# Designing a helical minibinder for a VapC45 PIN-like domain

A protein surface that mixes exposed aromatic and aliphatic side chains with charged groups poses a chemical problem: a binder has to cover the nonpolar parts without stranding polar groups away from water. The target here, the VapC45 PIN like domain-containing protein from an unclassified Rhodococcus, presented such a surface across helices, strand residues and a loop.

Target sequence: MNIFLDENMNKKMLRSLQSLYPRHRFIVGGVDTPSGMLDIPLFAEVARVGGEVFVTNDIKQLAERPAERRACCIAGLHWLGIPRVTAKGRLALYGECSYLFGMLEHVVRDIEANAASGPRYYQMLRGHAALPGDVDDSGLL

Starting 82-residue minibinder: KKKKTEKEKEIAKEIKIQQKIVDEALKELSKLLDKGEKIDPKKLKKIAKELKKKNKDENESVLKFIKKLLKLYMILLKAEKE

Here is the predicted structure of the unmutated complex.
């Protein structure tokens, strides 16, 4: 799958992800898409360059922003939110990469098992992982 | 509106265990850094061994996750030397 990493995520994790997930392509915000794009036009741009899953550490992006949720759904993007790590420096990299690594395999398997469904979201909360929900928001358009 | 399936409940449980293991690993790494020690392959292998020991009663997927986590950290360590 083509997986987009939001530009706020640590770019140093890319080498690790490419090594462990050779069957996936990673698209990097601010590198493969313009830097500083607002979320709504960014969803469309990610879809345009072939992105399928939007990964961000802005865990509340879809839950608190209905317009962003609608734009993500319209773009046909699955969405994965991982929590920010409270640690600093090196440990922030290890933690963020570890959380994404632990979640990504489940997300890909769930998307593949539900290919007939619309876009899905996955939210990893501290202490509890949020289960996938549909990103499809046709009632809000 | 839609209730969780048994499969979804099982996935959520596995992710929760993975989060606990990650938090344990980060705690051990933090202890090394607080002591002024370097994170090196020997210490990463020791941490992974301790994680496997603490979780020896868990299923095979949990032990496999710890092995993959070690591999992840080895790659991150190599990338940091660049």
């Amino acid at each position: 799958m083509n997986i987009f990493l939001d530009e706020n995520m640590n770019k140093k994790m890319l080498r690790s992800l490419q090594s462990l997930y050779p069957r996936h392509r990673f698209i990097v915000g601010g590198v493969d898409t313009p830097s500083g794009m607002l979320d709504i036009p960014l969803f469309a741009e990610v879809a345009r360059v072939g992105g399928e899953v939007f990964v961000t550490n802005d865990i509340k992006q879809l839950a608190e922003r209905p317009a962003e949720r609608r734009a993500c759904c319209i773009a046909g993007l699955h969405w994965l939110g991982i929590p920010r790590v409270t640690a600093k420096g090196r440990l922030a990299l290890y933690g963020e990469c570890s959380y994404l690594f632990g979640m990504l395999e489940h997300v890909v398997r769930d998307i593949e098992a539900n290919a007939a469904s619309g876009p899905r979201y996955y939210q990893m909360l501290r202490g509890h992982a949020a289960l996938p929900g549909d990103v499809d928001d046709s009632g809000l358009l | 509106k839609k209730k969780k399936t048994e499969k979804e409940k099982e996935i959520a449980k596995e992710i929760k265990i993975q989060q606990k293991i990650v938090d344990e690993a980060l705690k051990e790494l933090s202890k090394l850094l607080d002591k002024g020690e370097k994170i090196d392959p020997k210490k990463l292998k020791k941490i992974a061994k301790e994680l496997k020991k603490k979780n020896k009663d868990e299923n095979e997927s949990v032990l496999k996750f710890i092995k993959k986590l070690l591999k992840l950290y080895m790659i991150l360590l190599k990338a940091e030397k660049e």

All structures and substitution effects came from computational assessment of the interface, and none was measured experimentally. Each variant was made from the working design, the best so far, and replaced it only by ranking better.

## The helical face and the target's loop

The first variant combined E8→Q in binder helix 1 with F65→V and L69→Y in helix 3, and was predicted to be neutral. Q8 gave up a salt bridge to target R120, and V65 lost the phenylalanine's packing against target F101 and G102. Y69 reached target F101 and hydrogen-bonded to the backbone of S98 and G102, perhaps offsetting those losses.

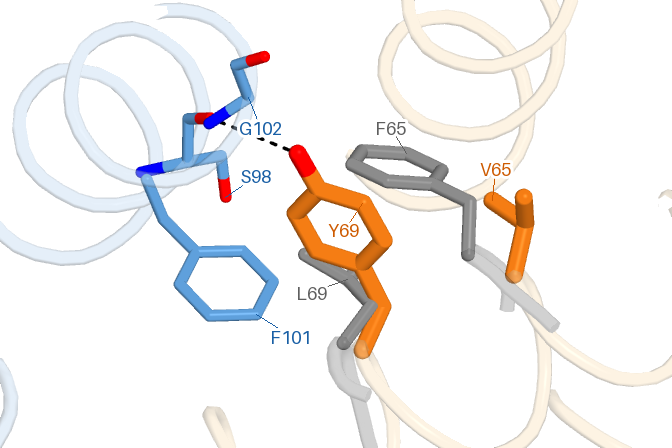
L69→Y and F65→V beside target S98, F101 and G102, with old side chains in gray, new ones in orange and target residues in blue. Here and below, any dashes link polar atoms that lie close in one sampled model; the description keeps to bonds found in a majority of the models.

L33→F in helix 1 with L76→V in helix 3 ranked about the same. F33 extended its contact from target L91 to R90 and Y94, while the shorter V76 left target S16 but kept L93, Y94 and C97.

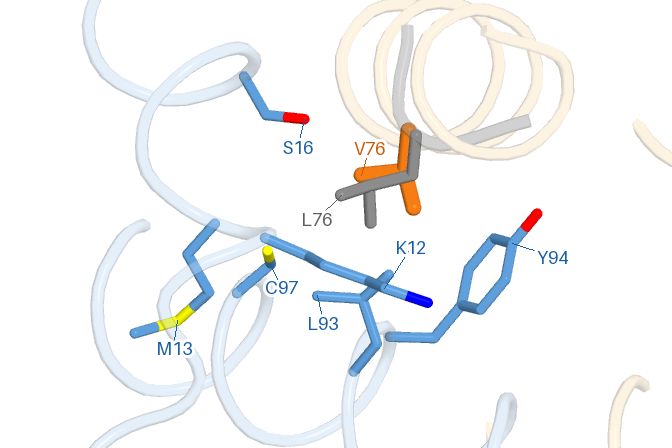
L76→V among target S16, L93, Y94 and C97.

With K4→Y in the N-terminal loop and I11→M in helix 1, the modelled interface improved. K4 had only grazed target L131, whereas Y4 lay against L131 and P132. M11 retained target H106 and added D110, Y122 and P132. An aromatic ring and a long, flexible side chain plausibly covered more nonpolar surface, though their contributions were not separated. Both entered the working design.

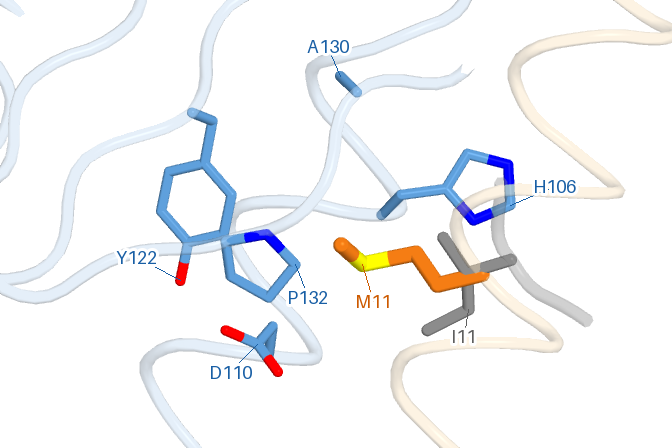
I11→M with target H106, D110, Y122 and P132.

K68→R in helix 3 and E82→Q at the C-terminus left predicted affinity essentially unchanged. Arginine reproduced the lysine's packing against target F101 and its salt bridge to E105. Binder position 82 had no stable contact either way.

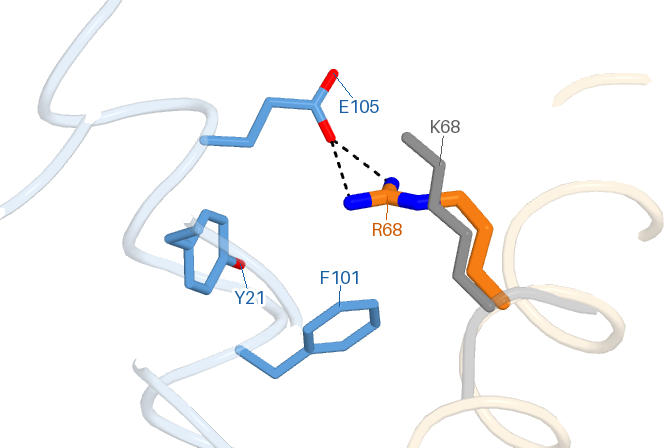
K68→R near target Y21, F101 and E105.

## The middle of helix 1 and its neighbours

I15→D in helix 1, together with F65→L and E80→A in helix 3, ranked far worse, and no reliable binding mode emerged. I15 had rested on target M103 and H106, and F65 on F101 and G102. Binder E80 had formed a salt bridge to target R90 and a hydrogen bond to Y94. Burying a carboxylate at position 15 was a likely cost, but removing the one at position 80 could also have mattered.

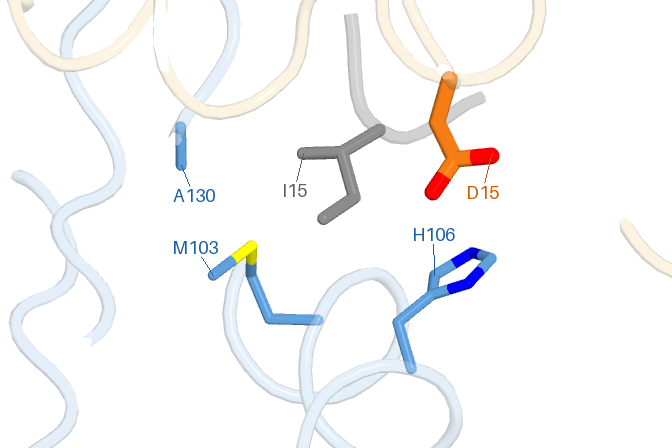
I15→D, laid onto the earlier design's pose, with target M103, H106 and A130.

The predicted effect of E14→Q, D23→S and L29→A, all in helix 1, was strongly negative. Q14 largely withdrew from target H106, S23 lost a hydrogen bond to target Y99 and a salt bridge to R126, and A29 no longer reached target Y94. The binder shifted on the target, suggesting that these side chains together had helped to seat the helix.

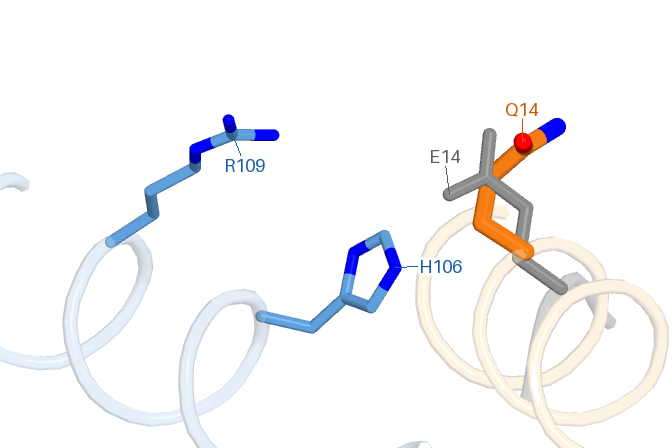
E14→Q beside target H106 and R109.

Another helix 1 combination, E8→K, D23→E and L26→V, had lower predicted affinity. Charge reversal removed the salt bridge to target R120, and the longer E23 did not preserve the aspartate's bonds to target Y99 and R126. L26 had covered target Y94 and G95, whereas V26 only skimmed L91 and G95. The R120 bridge had been lost earlier in a neutral variant, so its loss alone was probably not the explanation.

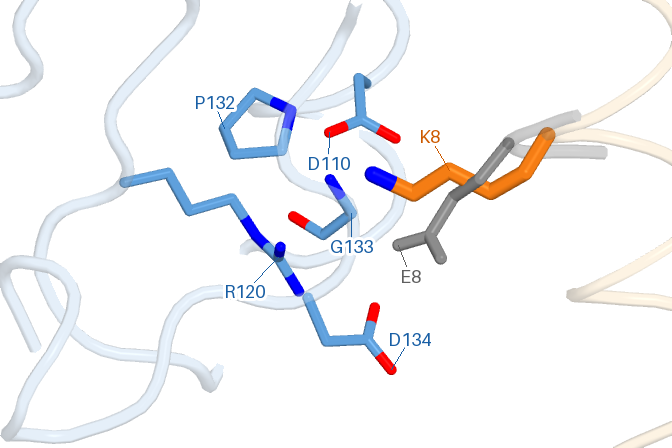
E8→K near target D110, R120, G133 and D134.

I15→L and V22→W in helix 1, with Y73→L in helix 3, were predicted to be highly deleterious, and the binder could not be placed with confidence. I15 had contacted target M103 and H106, while V22 had sat against target S98 and Y99, where tryptophan may have been too bulky. Leucine also lacked the hydroxyl through which Y73 had bonded to target S98. No single cause was isolated.

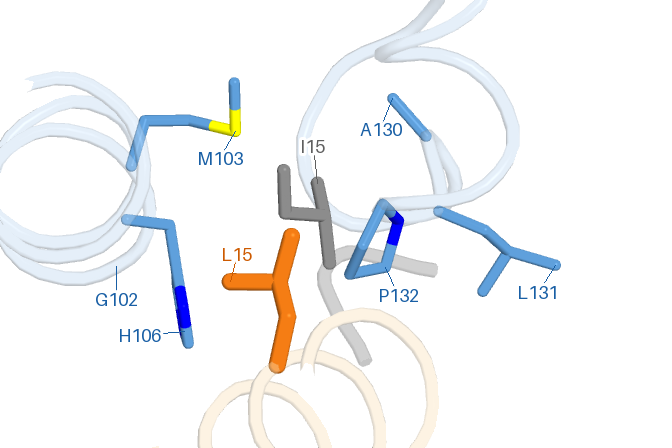
I15→L among target G102, M103, H106 and A130.

Pairing I15→V with I75→N in helix 3 made no appreciable difference to the ranking. Valine, β-branched like isoleucine, kept target M103 and H106. N75 lost target L20 but stayed against S16.

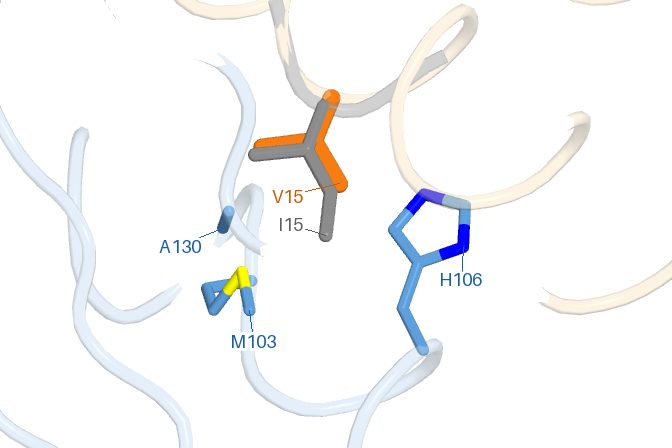
I15→V with target M103, H106 and A130.

E14→N with I39→L, in the loop after helix 1, was predicted to be neutral. N14 still touched target H106 and L39 still touched target R90, so the charge at position 14 appeared dispensable.

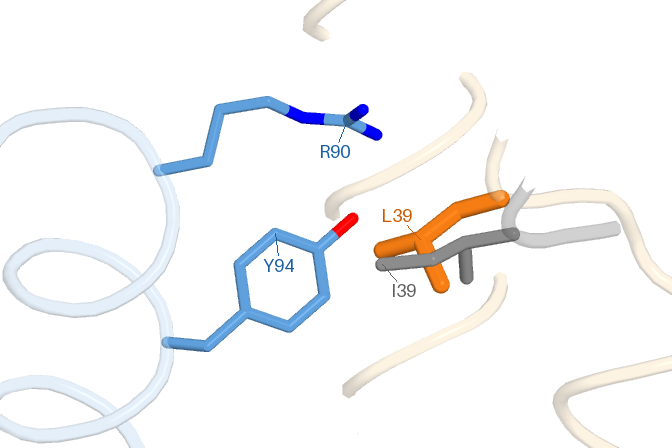
I39→L beside target R90 and Y94.

## Along helices 1 and 3

Q19→K in helix 1 and I75→L in helix 3 ranked better. K19 traded a hydrogen bond to the backbone of target H128 for packing against Y99 and L125, while keeping M124. L75 retained target S16 and L20, and its backbone gained a hydrogen bond to S16. Lysine's methylene chain may have served as a nonpolar contact, and leucine may have seated helix 3 more closely. The pair was carried forward.

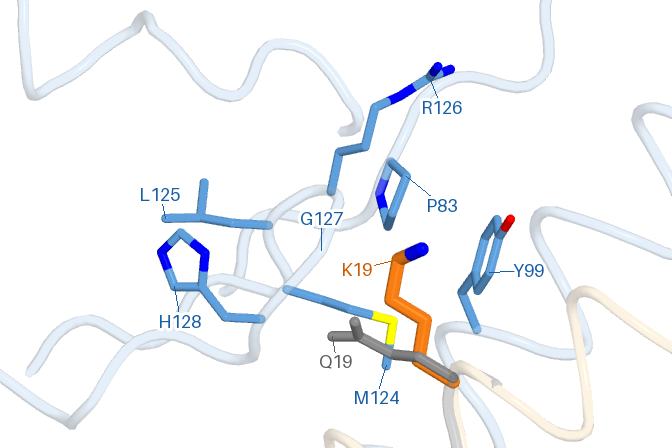
Q19→K among target Y99, M124, L125 and H128.

With E8→T in helix 1 and L72→F in helix 3, the modelled interface deteriorated sharply. T8 lost the salt bridge to target R120 and contact with P132. F72 added target S16 and L17 to the leucine's L20, C97 and F101, but binder L76, L77 and E80 lost interactions with target L93 or Y94. The larger ring may have pushed the end of helix 3 outward, despite touching more residues itself.

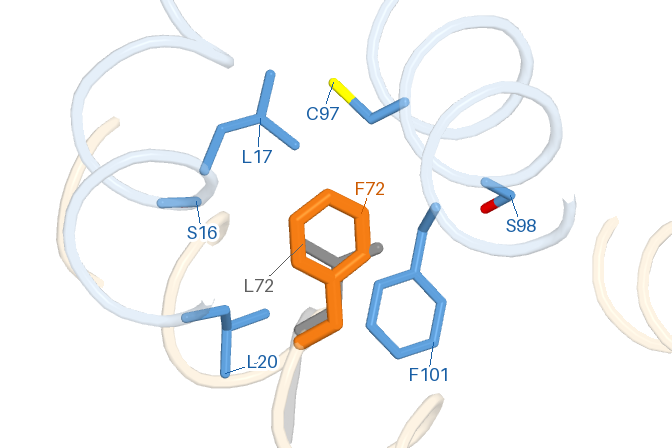
L72→F among target S16, L17, L20, C97 and F101.

L76→M with E82→D ranked level with the working design. M76 kept target L93, Y94 and C97 but lost M13 and S16, and D82 preserved the salt bridge that E82 had by then formed with target R15. As with valine, the retained nonpolar contacts at position 76 seemed sufficient.

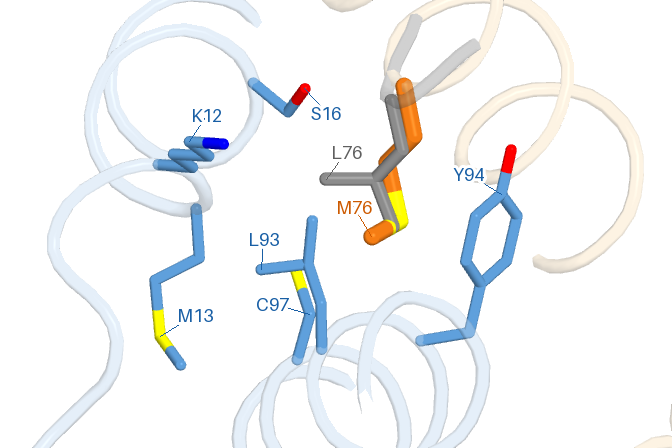
L76→M with target M13, S16, L93, Y94 and C97.

The predicted effect of K1→S at the N-terminus and K52→A in helix 2 was negligible. Neither position made lasting contact with the target, before or after.

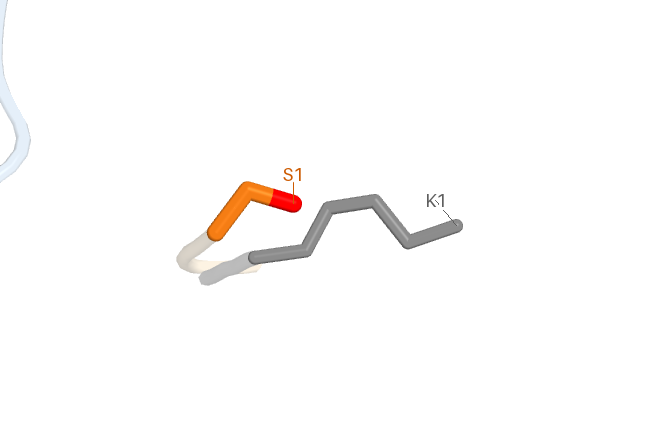
K1→S, with no target residue close enough to be drawn.

For I39→M in the loop, with L72→Q and L76→Q in helix 3, predicted affinity was far lower, and no dependable complex was obtained. I39 had touched target R90, while the leucines had covered a largely hydrophobic patch including target L20, L93, Y94, C97 and F101. Polar amides probably suited that patch poorly, because it offered little to replace their hydrogen bonds with water.

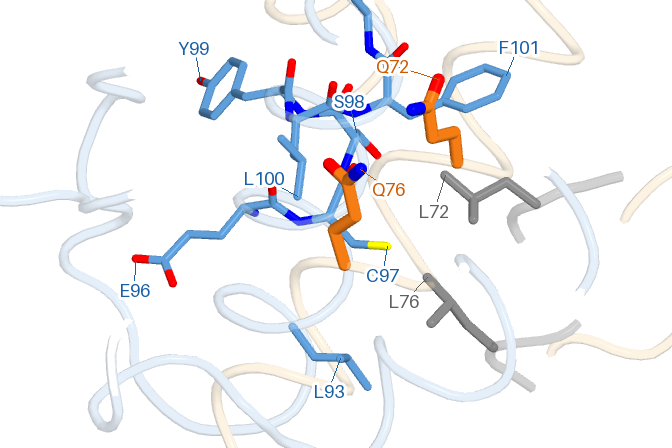
L76→Q and L72→Q, laid onto the earlier design's pose, with target L93, C97, S98 and F101.

A12→M, Q18→N and V22→I, all in helix 1, were predicted to be beneficial. M12 stayed on target L131 and I22 on target S98 and Y99, each with more nonpolar bulk. N18 hydrogen-bonded to the backbone of target G102, where Q18 had touched G102 and bonded to H106. Snugger packing or the new hydrogen bond could have explained the gain, and all three substitutions joined the working design.

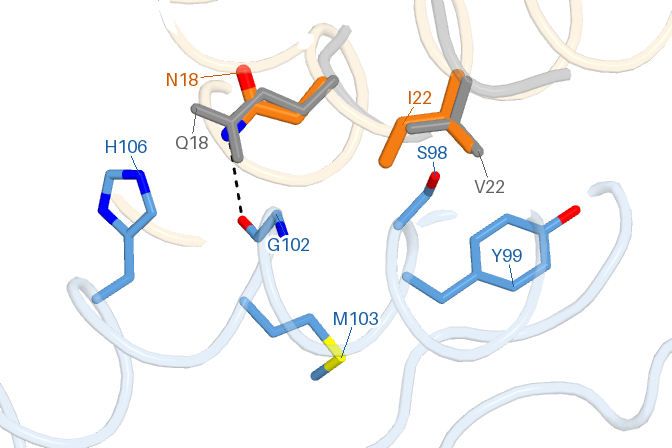
V22→I and Q18→N beside target S98, Y99, G102 and H106.

## The rim around target R90 and Y94

L29→I and L33→E, late in helix 1, left the ranking much as it was. I29 added target L91 to its contact with Y94, and E33 formed a salt bridge to target R90, which leucine had scarcely reached. Exposed ion pairs often contribute little, which may have applied here.

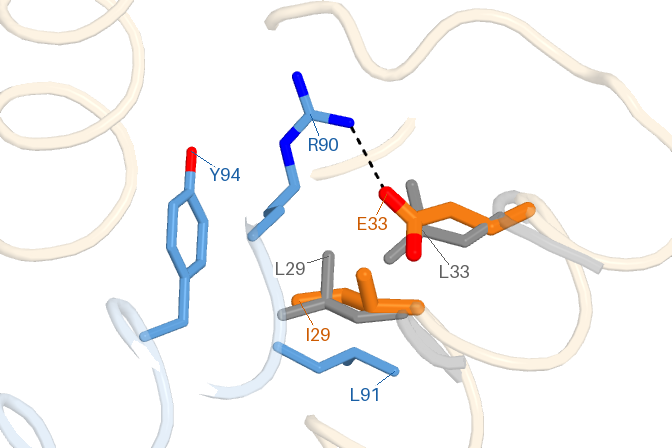
L29→I and L33→E with target R90, L91 and Y94.

K13→Y and I17→M in helix 1, combined with I39→L, were predicted to be neutral. Positions 13 and 17 remained out of steady contact, and L39 touched target Y94 as well as R90 without evident benefit.

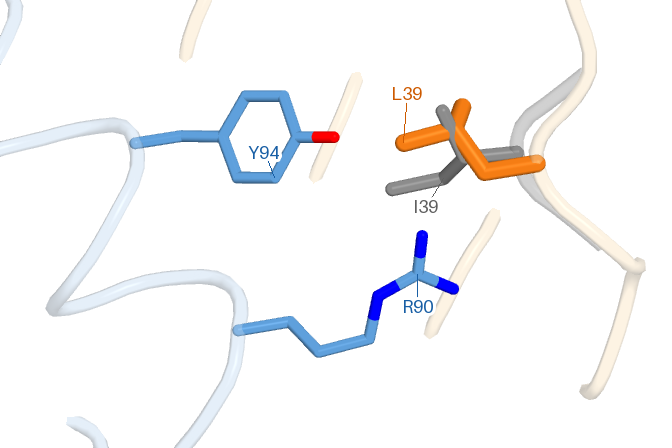
I39→L next to target R90 and Y94.

Combining L29→I and I39→L with A79→E in helix 3 gave about the same predicted affinity. I29 again added target L91, and L39 added target Y94. A79 had only brushed target K12 and S16, whereas E79 formed a salt bridge to target R15. The contacts did not explain why these additions brought no gain.

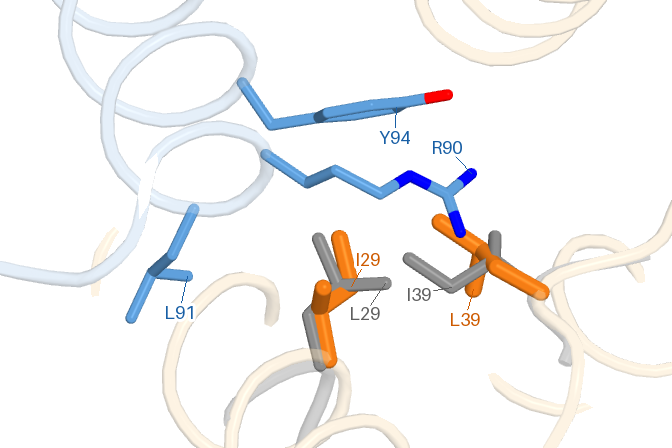
I39→L and L29→I with target R90, L91 and Y94.

## The whole interface

The best design overall carried K4→Y, I11→M, A12→M, Q18→N, Q19→K, V22→I and I75→L. It ranked far better than the start, and its interface was predicted with confidence.

Final sequence: KKKYTEKEKEMMKEIKINKKIIDEALKELSKLLDKGEKIDPKKLKKIAKELKKKNKDENESVLKFIKKLLKLYMLLLKAEKE

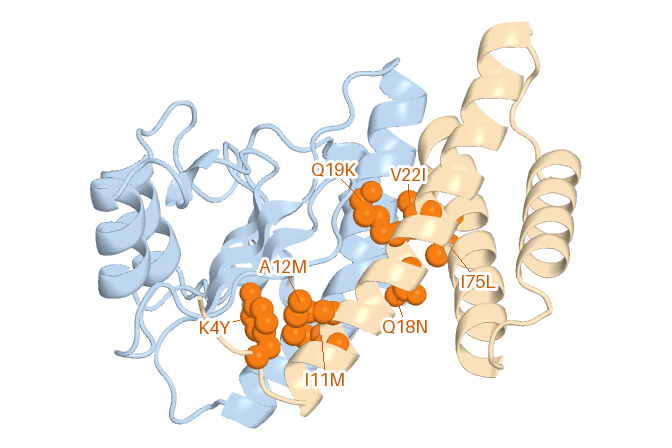
The final complex, with the target in pale blue, the binder in pale orange and side chains that differ from the start as orange spheres.

The predictions favored a closely fitted, mostly nonpolar face built from binder helices 1 and 3, although every preference was inferred from substitutions made in groups. Near the N-terminus, they favored aromatic Y4 and flexible M12 against target L131, with M11 reaching target H106 and Y122. Along helix 1, they favored β-branched side chains at positions 15 and 22, a short amide at 18 facing the backbone of target G102, and a long lysine at 19, with D23 and L26 retained near target Y99 and Y94. On helix 3, they favored leucines at 72 and 75 and a nonpolar residue at 76, while Y73 and E80 supplied polar links to target S98, Y94 and R90.

The features to avoid were those found in poorly ranked variants: charge at binder position 15, glutamines at 72 and 76, large aromatic rings at 22 or 72, replacement of D23, and shorter side chains at 26 or 29. Extra contacts at the rim, including salt bridges to target R90 and R15, were tolerated but did not raise predicted affinity.